The target was tRNA(Phe) 7-((3-amino-3-carboxypropyl)-4-demethylwyosine(37)-N(4))-methyltransferase.

Target sequence: MEFSQYKANAMGKLEAAKSKGLVDEGVIEVLNAFNSHPDIFTTSSCAGRLQLIVLPDIGRKDSVELRKTWHRPVEFEEVKDALDNLDIPSNSIVILQGQSPIFHIACRTMELAQKFRGIVHSQGWKYSSLLTGNEDKWVVEILSANRIDNLLYREGVIDSPDDERLKFIIEESNKILVKAQARLEALEYIPSGL

Starting nanobody, numbered sequentially along the chain: QVQLQESGGGLVQAGGSLRLSCAASERPYGSDFMGWFRQGPGKEREFAAAINLDDGGTYYADSVKGRFTISRDNDKNTVYLQMNSLKPDDTAVYYCAASSLLSYGGELDEDTVQYWGQGTQVTVSS

Structure prediction before any mutation:
């Protein structure tokens, strides 16, 4: 399949996803800018997330990792409610993780993909990489190194942080997403310099 | 290291049913979605079904919609594919996959899959 056909298919899927509210609104302008370049198209994106992660004790074979995920900054009460409603096994480690946006971009050529990756890397998206490629298209992942992992407590062993401390942790974790939002505008100008 | 292991493949008559399982050694780090691809003889690998591990939302390729049902058991890090009304065209190696995102079409994108299983053969006789 030729690149132009891959792009046409992807744009149809993107428009359908937008009409269903399945695209994070905070990234739409970046997607429009990327897709304006004839030799580039986007296939997926996420505006970032906060995640509660419950890691079970190593010795419990039938226990599984539990997660609660938000694709936006969160309020203290939301995190508190999630903690109260999770059935957290004894001795589990509870983590609050903040993670920056992700984009997946297809480029027509390896040279373009490498140039694109180099530019986004220089603008602070340090974990961006070339994922795969063939003669039809080359896929770049845009990802920053900005991540925060907060070990909150160990269930039944070490108490959870008090409300003041938890509010602080949530506020600092939310800043990962807010800081990433401030960086999104710069991405919009990358296609014009390719 | 996350490892995905498929089981439940085999030989079945057209019109029959099979249930595939994919056991993950642990919930895949950074993955919100698990699902299935399939590769028929002489064909490219194609998306079949996916499930969101957090909210249980399900996604299907048009070719299997209504016949296949994906489900999960988070207590065992296991995803299931119930395949009903099987056709000879469903003959393929079925691969379990895990990914952080869906493509905008609501499918897993082969190019961004983080973890793959080794595959299990399903053969549908006419």
């Amino acid at each position: 399949m030729e690149f132009s056909q891959y792009k046409a298919n992807a744009m149809g899927k993107l428009e359908a996803a937008k009409s269903k509210g399945l695209v994070d609104e905070g990234v739409i302008e970046v997607l429009n800018a990327f897709n304006s370049h004839p030799d580039i198209f986007t296939t997926s994106s996420c505006a970032g997330r906060l995640q509660l992660i419950v890691l079970p004790d190593i010795g419990r074979k039938d226990s599984v990792e539990l997660r609660k995920t938000w694709h936006r900054p969160v309020e203290f009460e939301e995190v508190k409610d999630a903690l109260d409603n999770l059935d957290i096994p004894s001795n589990s480690i509870v983590i609050l993780q903040g993670q920056s946006p992700i984009f997946h971009i297809a480029c027509r050529t390896m040279e373009l993909a490498q140039k694109f990756r180099g530019i986004v890397h220089s603008q602070g998206w340090k974990y961006s990489s070339l994922l795969t490629g063939n003669e039809d298209k080359w896929v770049v992942e845009i990802l920053s190194a900005n991540r925060i992992d907060n070990l909150l407590y160990r269930e039944g062993v070490i108490d959870s942080p008090d409300d003041e401390r938890l509010k602080f942790i949530i506020e600092e974790s939310n800043k990962i997403l807010v800081k990433a939002q401030a960086r999104l505008e710069a991405l919009e100008y990358i296609p014009s310099g390719l | 290291q996350v490892q995905l292991q498929e089981s439940g493949g085999g030989l079945v008559q057209a019109g029959g049913s099979l249930r595939l399982s994919c056991a993950a050694s642990e919930r895949p780090y950074g993955s919100d979605f698990m699902g299935w691809f399939r590769q028929g003889p002489g064909k490219e690998r194609e998306f079949a079904a996916a499930i969101n591990l957090d909210d249980g939302g399900t996604y299907y390729a048009d070719s299997v919609k209504g016949r296949f049902t994906i489900s999960r058991d988070n207590d065992k890090n296991t995803v299931y594919l119930q395949m009903n009304s099987l056709k000879p065209d469903d003959t393929a190696v079925y691969y379990c996959a895990a990914s952080s995102l869906l493509s905008y079409g609501g499918e897993l994108d082969e190019d961004t899959v983080q973890y793959w299983g080794q595959g299990t053969q399903v053969t549908v006789s006419s």

All structures and outcomes described here were computed, and none was measured in an experiment.

Trial 1 made the substitution D109G in the nanobody's CDR3, and the variant came out far behind the starting design in the prediction. D109 had only grazed the target's T43, yet without it no reliable binding pose was found. So slight a contact did not explain the result. Glycine allows a backbone much more freedom, and it may have loosened the loop.

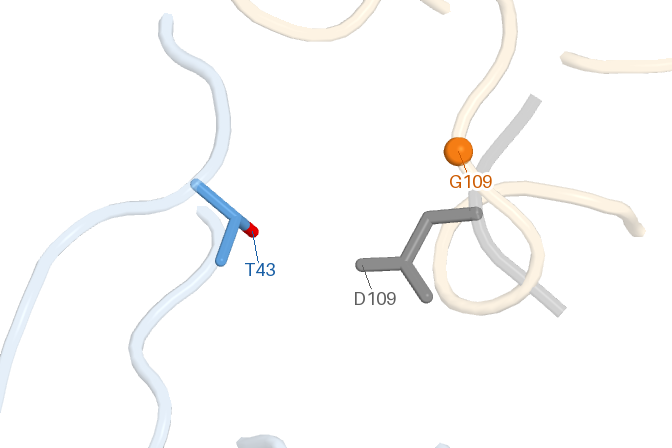
D109G beside the target's T43, with the old side chain in gray, the new one in orange and target residues in blue. Only one of the repeated predictions is pictured each time, with dashes for its possible hydrogen bonds; only those that persist from model to model count as bonds in the text.

Trial 2 tried G105Y, also in CDR3, which was expected to be a much weaker binder than the starting design. The glycine had lain just within reach of the target's K13, and the tyrosine variant could not be placed with confidence. There may have been no room for a ring, or the loop may have needed a backbone shape that glycine adopts more easily.

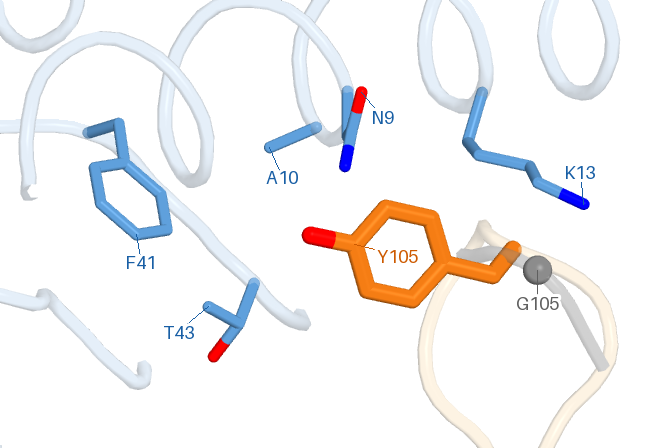
G105Y with the target's N9, A10, K13, F41 and T43.

In trial 3, the CDR2 substitution D54N came out about level with the starting design in the prediction. The aspartate had formed a hydrogen bond with the target's T69. The asparagine lay against the target's R67 instead, and the binder's Y29 gained packing on the target's R147. The exchange suggested that a negative charge was not essential here. The starting design remained the parent, the best design so far and the base for the next substitution.

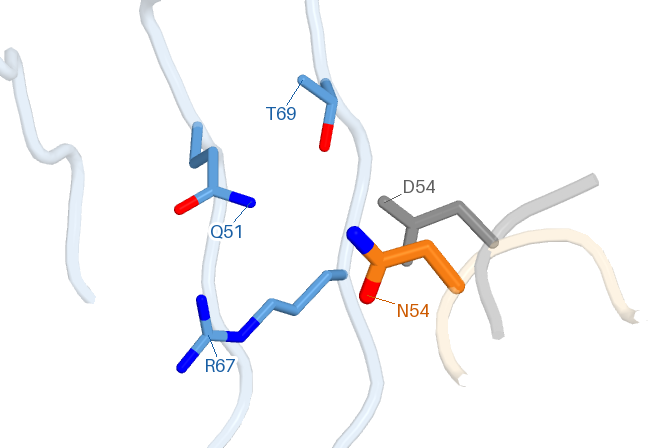
D54N with the target's Q51, R67 and T69.

Trial 4 introduced S103D in CDR3, and this variant came out ahead in the prediction. Serine had only brushed the target's T43 and S44, whereas aspartate formed a salt bridge with K13, on a target helix. Pairing a carboxylate with that lysine apparently outweighed the loss of a hydrogen bond from the binder's Y104 to the backbone of the target's S45. The S103D design became the parent.

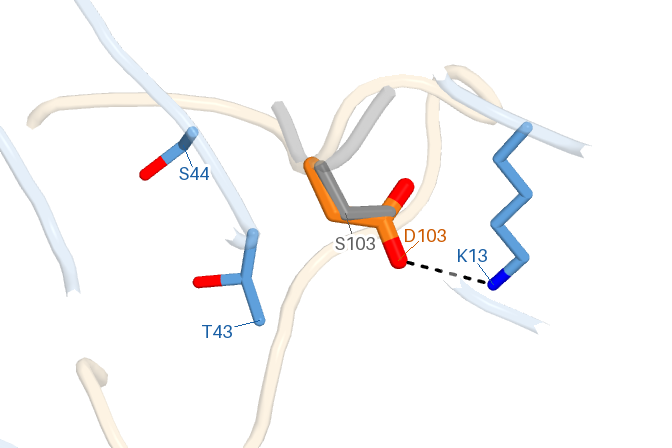
S103D with the target's K13, T43 and S44.

Trial 5 changed the neighboring CDR3 residue with L102K, and a much weaker binder than the new parent was expected. The leucine had made only marginal contact with the target's S44, but the lysine variant had no dependable pose. The contacts offered no explanation, though the leucine may have helped to support the loop itself.

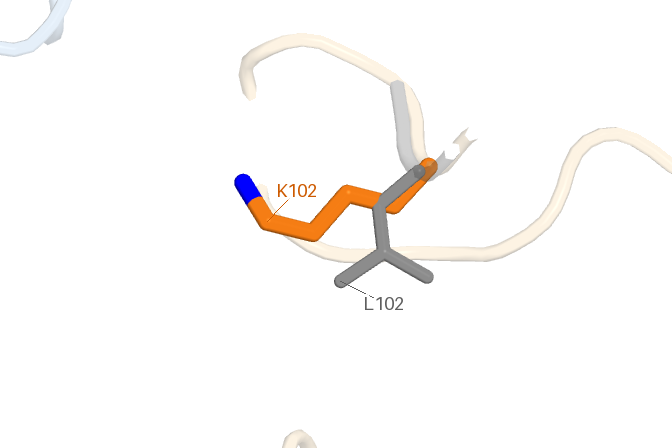
L102K, with no target residue close enough to be drawn.

Trial 6 combined Y29F in CDR1 with S100A and T112R in CDR3. Together they fell far behind the parent in the prediction, and no convincing complex emerged. In the parent, Y29 had packed against the target's R147 and hydrogen-bonded to it, S100 had skimmed the target's H104, and T112 had rested on that histidine and the target's L131. Phenylalanine and alanine each removed a hydroxyl, while arginine put a long, charged chain where a compact one had fitted. The blame could not be assigned to any one of them.

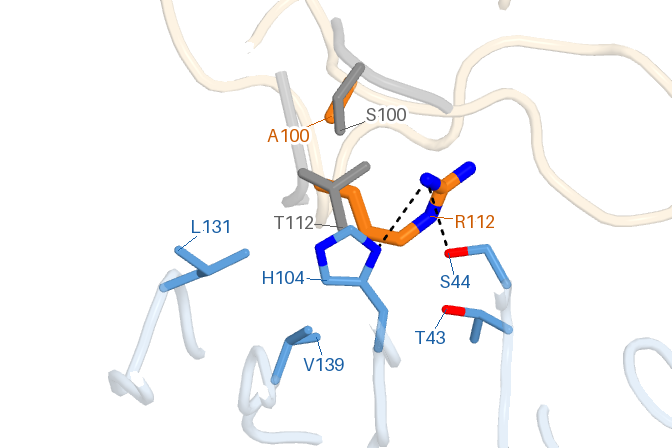
T112R and S100A with the target's T43, S44, H104, L131 and V139.

With Y104S in trial 7, the nanobody was expected to bind far more weakly than the parent. This CDR3 tyrosine had packed against the target's helical K13 and L14 and the strand from T42 to S45. It had also hydrogen-bonded to S45 and paired its backbone with that of T43. The serine variant could not be positioned reliably. Serine still had a hydroxyl and could in principle make the same backbone bond, so the missing ring was the likely cause.

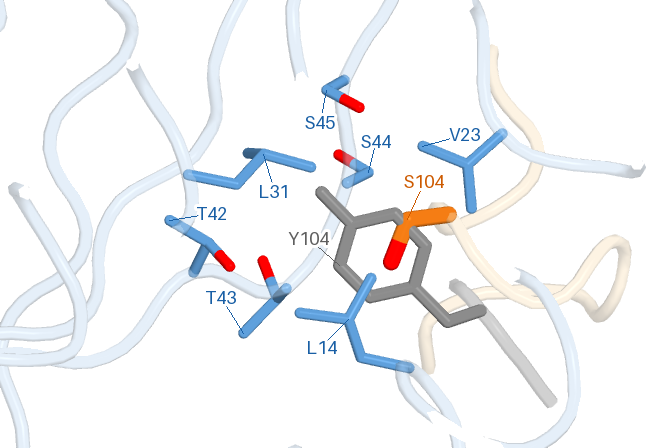
Y104S with the target's L14, V23, L31 and T42 to S45.

Trial 8 made L101A in CDR3, which came out far behind in the prediction. Leucine had nestled against the target's S44, S45, I102 and H104, while alanine only just reached S44 and H104. Elsewhere, the binder's Y29 lost its hydrogen bond to the target's R147, and the binder's T112 came away from the target's L131. A methyl group seemed too small to fill this site and keep the surrounding contacts seated.

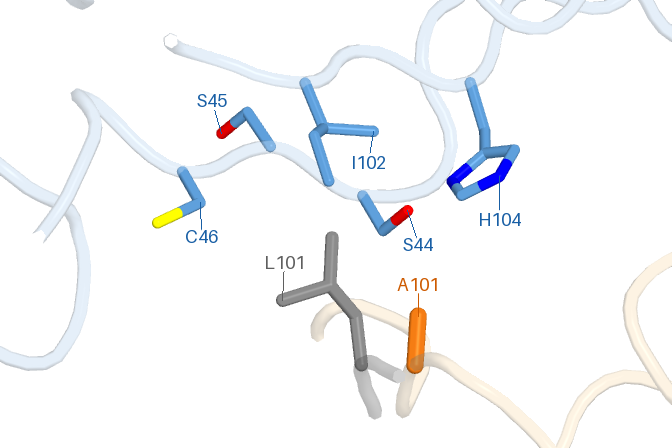
L101A with the target's S44, S45, C46, I102 and H104.

In trial 9, L102F gave what was expected to be a much weaker binder. The leucine's faint contact with the target's S44 gave way to a model with no trustworthy pose. Since phenylalanine is hydrophobic and had fared as poorly as lysine, charge alone could not account for both results. The size or shape of leucine may have been what mattered.

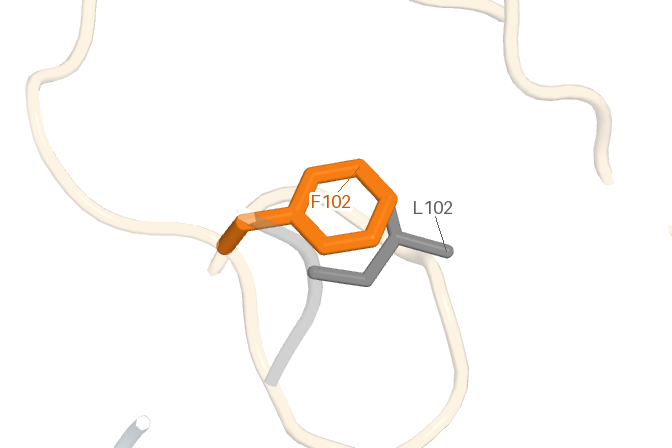
L102F, with no target residue near enough to be shown.

Trial 10 tested D111S in CDR3, and it finished behind the parent in the prediction. Aspartate had formed a salt bridge with the target's K137 and packed on the target's V139. Serine kept the packing but lost the bridge, which pointed to the charge pair as a useful contribution, although the complex could still be modelled without it.

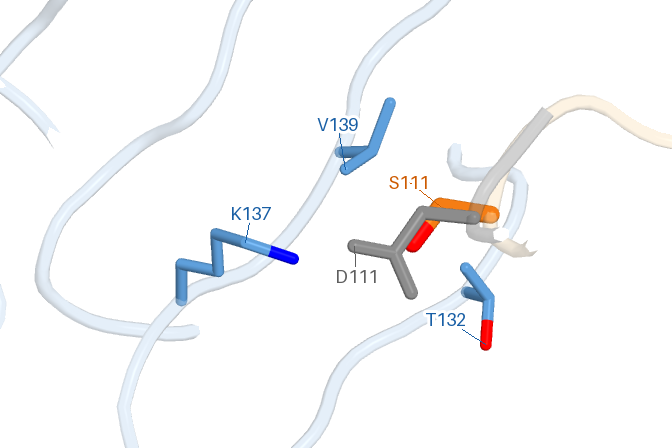
D111S with the target's T132, K137 and V139.

Trial 11 brought together P28F and G30N in CDR1 and D54S in CDR2, and the result was expected to be a stronger binder than the parent. P28 had made no lasting contact with the target, but F28 hydrogen-bonded through its backbone to the target's R67. Position 30 had no stable contact before or after. S54 kept the hydrogen bond to the target's T69 while giving up the aspartate's packing on R67.

The binder's R27 also shifted away from the like charge of R67, settling against the target's L55 and I58 and hydrogen-bonding to the backbone of the target's P56. The binder's Y29 lost its hydrogen bond to the target's R147. Replacing a proline and a glycine may have let CDR1 take a better-fitting shape, but no substitution could be credited individually. All three joined S103D in the new parent.

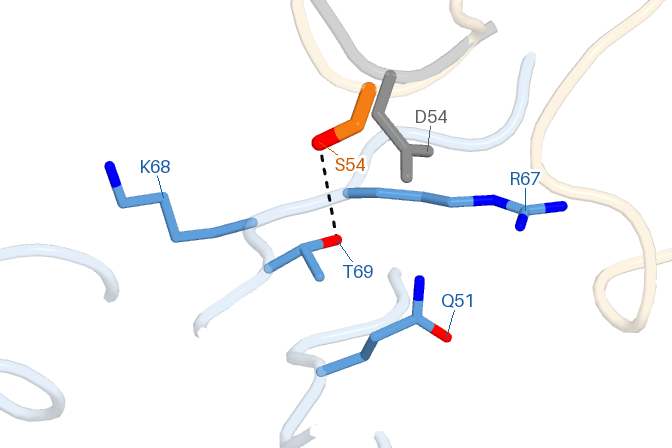
D54S with the target's Q51, R67, K68 and T69.

Trial 12 restored the original serine with D103S, which came out behind this parent in the prediction. The salt bridge to the target's K13 disappeared, leaving glancing contacts with the target's T43 and S44. New packing between the binder's N74 and the target's V64 did not make up for it. The reversal mirrored trial 4 and supported the value of the charge pair in a second background.

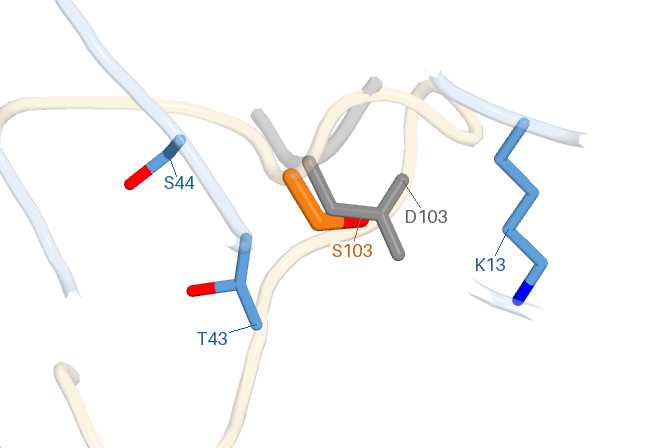
D103S with the target's K13, T43 and S44.

Trial 13 made Y104G, and the variant was expected to be a far weaker binder. The tyrosine had lain among the target's K13, L14, V23 and T42 to S44, with hydrogen bonds to T43 and S45. With the side chain gone, no credible pose remained. As with serine, the likely problem was the space left empty between the target's helix and strand.

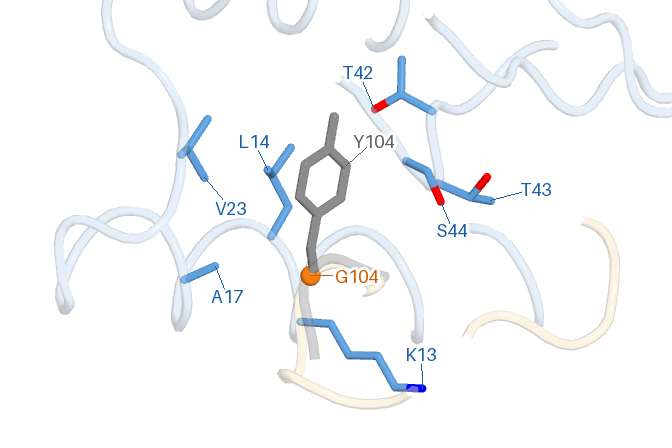
Y104G with the target's K13, L14, A17, V23 and T42 to S44.

In trial 14, L102R landed far behind the parent in the prediction. The leucine still had only a fleeting contact with the target's S44, and the arginine variant yielded no reliable pose. Lysine, phenylalanine and arginine are all longer or bulkier than leucine, so crowding or distortion of CDR3 could have explained all three, though the contacts did not show it.

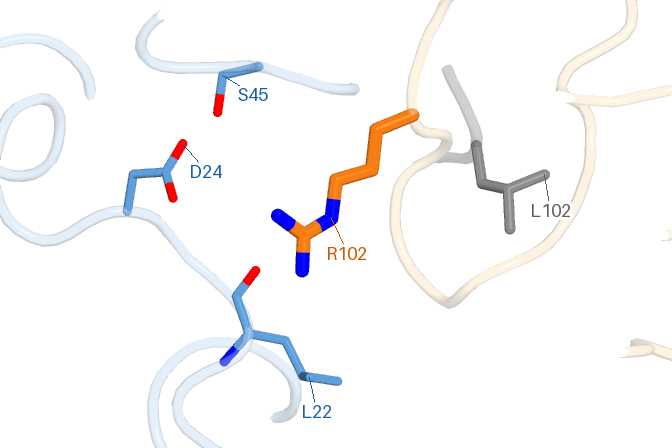
L102R, laid onto the parent's pose, with the target's L22, D24 and S45.

Trial 15 tried L101F, for which weaker binding than the parent's was expected. Leucine had packed on the target's S44, S45 and I102. Phenylalanine kept I102 and leaned on the target's H104 but left both serines, and the binder's T112 lost its packing on the target's L131. New bonds did not compensate: a hydrogen bond from the binder's S54 to the backbone of the target's R67, and a salt bridge from the binder's E107 to the target's K13. With alanine apparently too small and phenylalanine too bulky or flat, leucine was the best fit tried.

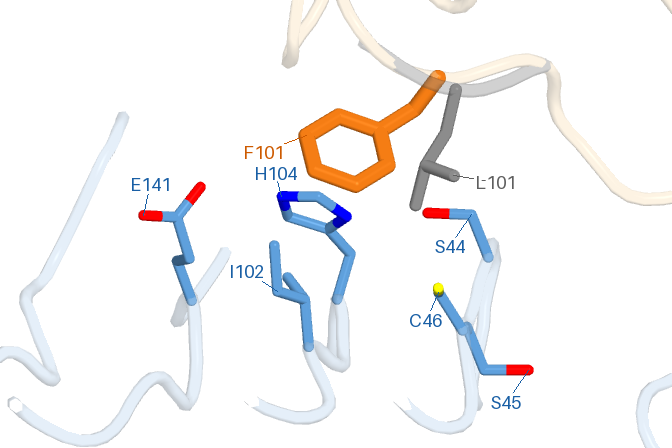
L101F with the target's S44, S45, C46, I102, H104 and E141.

Trial 16 made D103Y, and the prediction put it far behind the parent. The aspartate's salt bridge to the target's K13 was no longer possible, and the variant could not be placed with any certainty. Serine had also lacked that bridge at a smaller cost, so the large ring probably added a problem of fit.

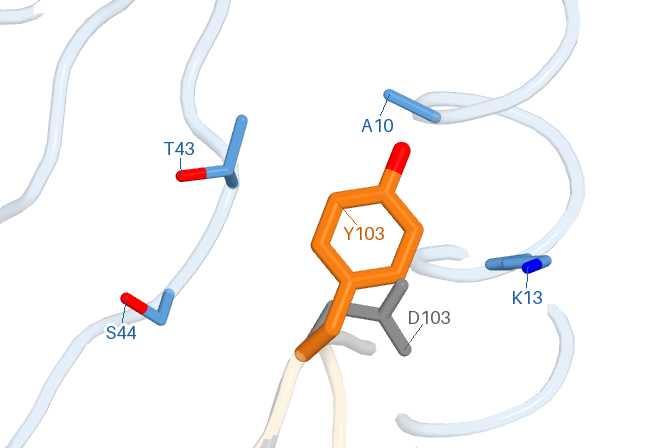
D103Y with the target's A10, K13, T43 and S44.

In trial 17, T112S was expected to make a much weaker binder. Threonine had packed on the target's H104 and L131. Serine stayed on H104 and even gained a hydrogen bond to it, and the binder's N74 picked up contact with the target's V64, but the packing on L131 was lost. Threonine's extra methyl group therefore seemed to be worth more than the new polar bond.

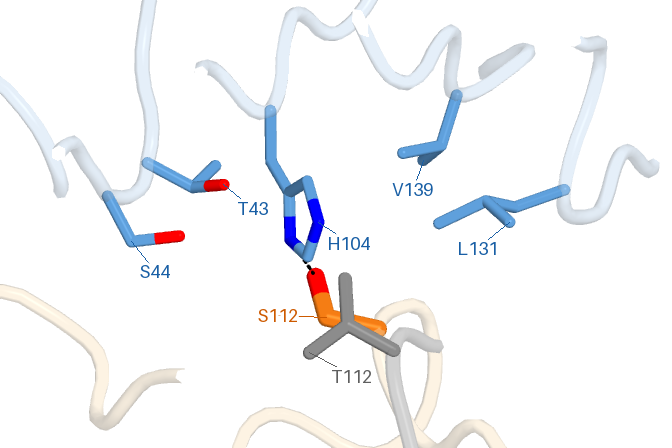
T112S with the target's T43, S44, H104, L131 and V139.

Trial 18 combined F28Y in CDR1 with L102I and Y104I in CDR3, and came out far behind in the prediction, without a dependable pose. In the parent, F28 had bonded through its backbone to the target's R67, L102 had grazed the target's S44, and Y104 had packed between the target's helix and strand. Earlier trials made the lost tyrosine ring a plausible cause, but position 102 had been sensitive too, and the effects could not be separated.

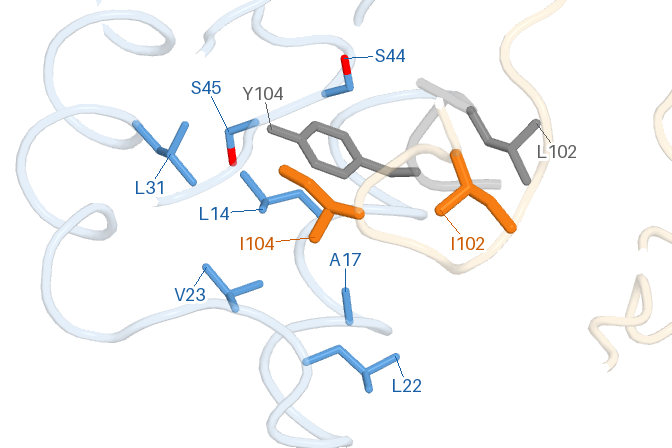
Y104I and L102I with the target's L14, A17, L22, V23, L31, S44 and S45.

The best design overall was the one from trial 11, carrying P28F, G30N, D54S and S103D. It came out far ahead of the starting nanobody in the prediction, and its interface was modelled with moderate confidence.

Final sequence: QVQLQESGGGLVQAGGSLRLSCAASERFYNSDFMGWFRQGPGKEREFAAAINLSDGGTYYADSVKGRFTISRDNDKNTVYLQMNSLKPDDTAVYYCAASSLLDYGGELDEDTVQYWGQGTQVTVSS

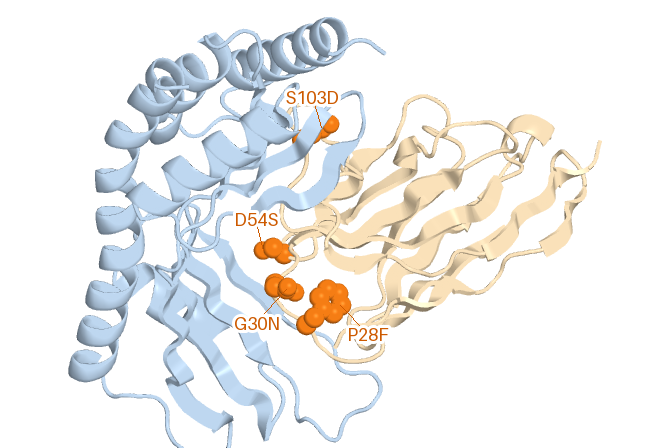
The whole final complex, with the target in pale blue, the binder in pale orange and the side chains that differ from the start as orange spheres.

For this target, the predictions favored a closely fitted CDR3. That meant tyrosine at binder position 104 against the target's K13, L14, V23 and T42 to S45, leucine at 101 against the target's S44, S45 and I102, and threonine at 112 against the target's H104 and L131. Around this packing, they favored aspartates at binder positions 103 and 111 to pair with the target's K13 and K137.

The favored design also had a CDR1 that met the target's R67 with the backbones of F28 and S31, and both R49 and R67 with the negative charge of D32. Its R27 lay clear of R67, along the target's L55, P56 and I58, and its Y29 packed on the target's I53 and L55. Small polar residues suited binder position 54, near the target's T69. Support for these features was less direct, since the CDR1 residues were never varied alone.

The predictions argued against shrinking the binder's L101, Y104 or T112, placing aromatic rings at 101, 102, 103 or 105, putting a positive charge at 102, or removing the negative charge at 103 or 111. They also favored keeping L102, G105 and D109, which hardly contacted the target yet tolerated none of the substitutions tried.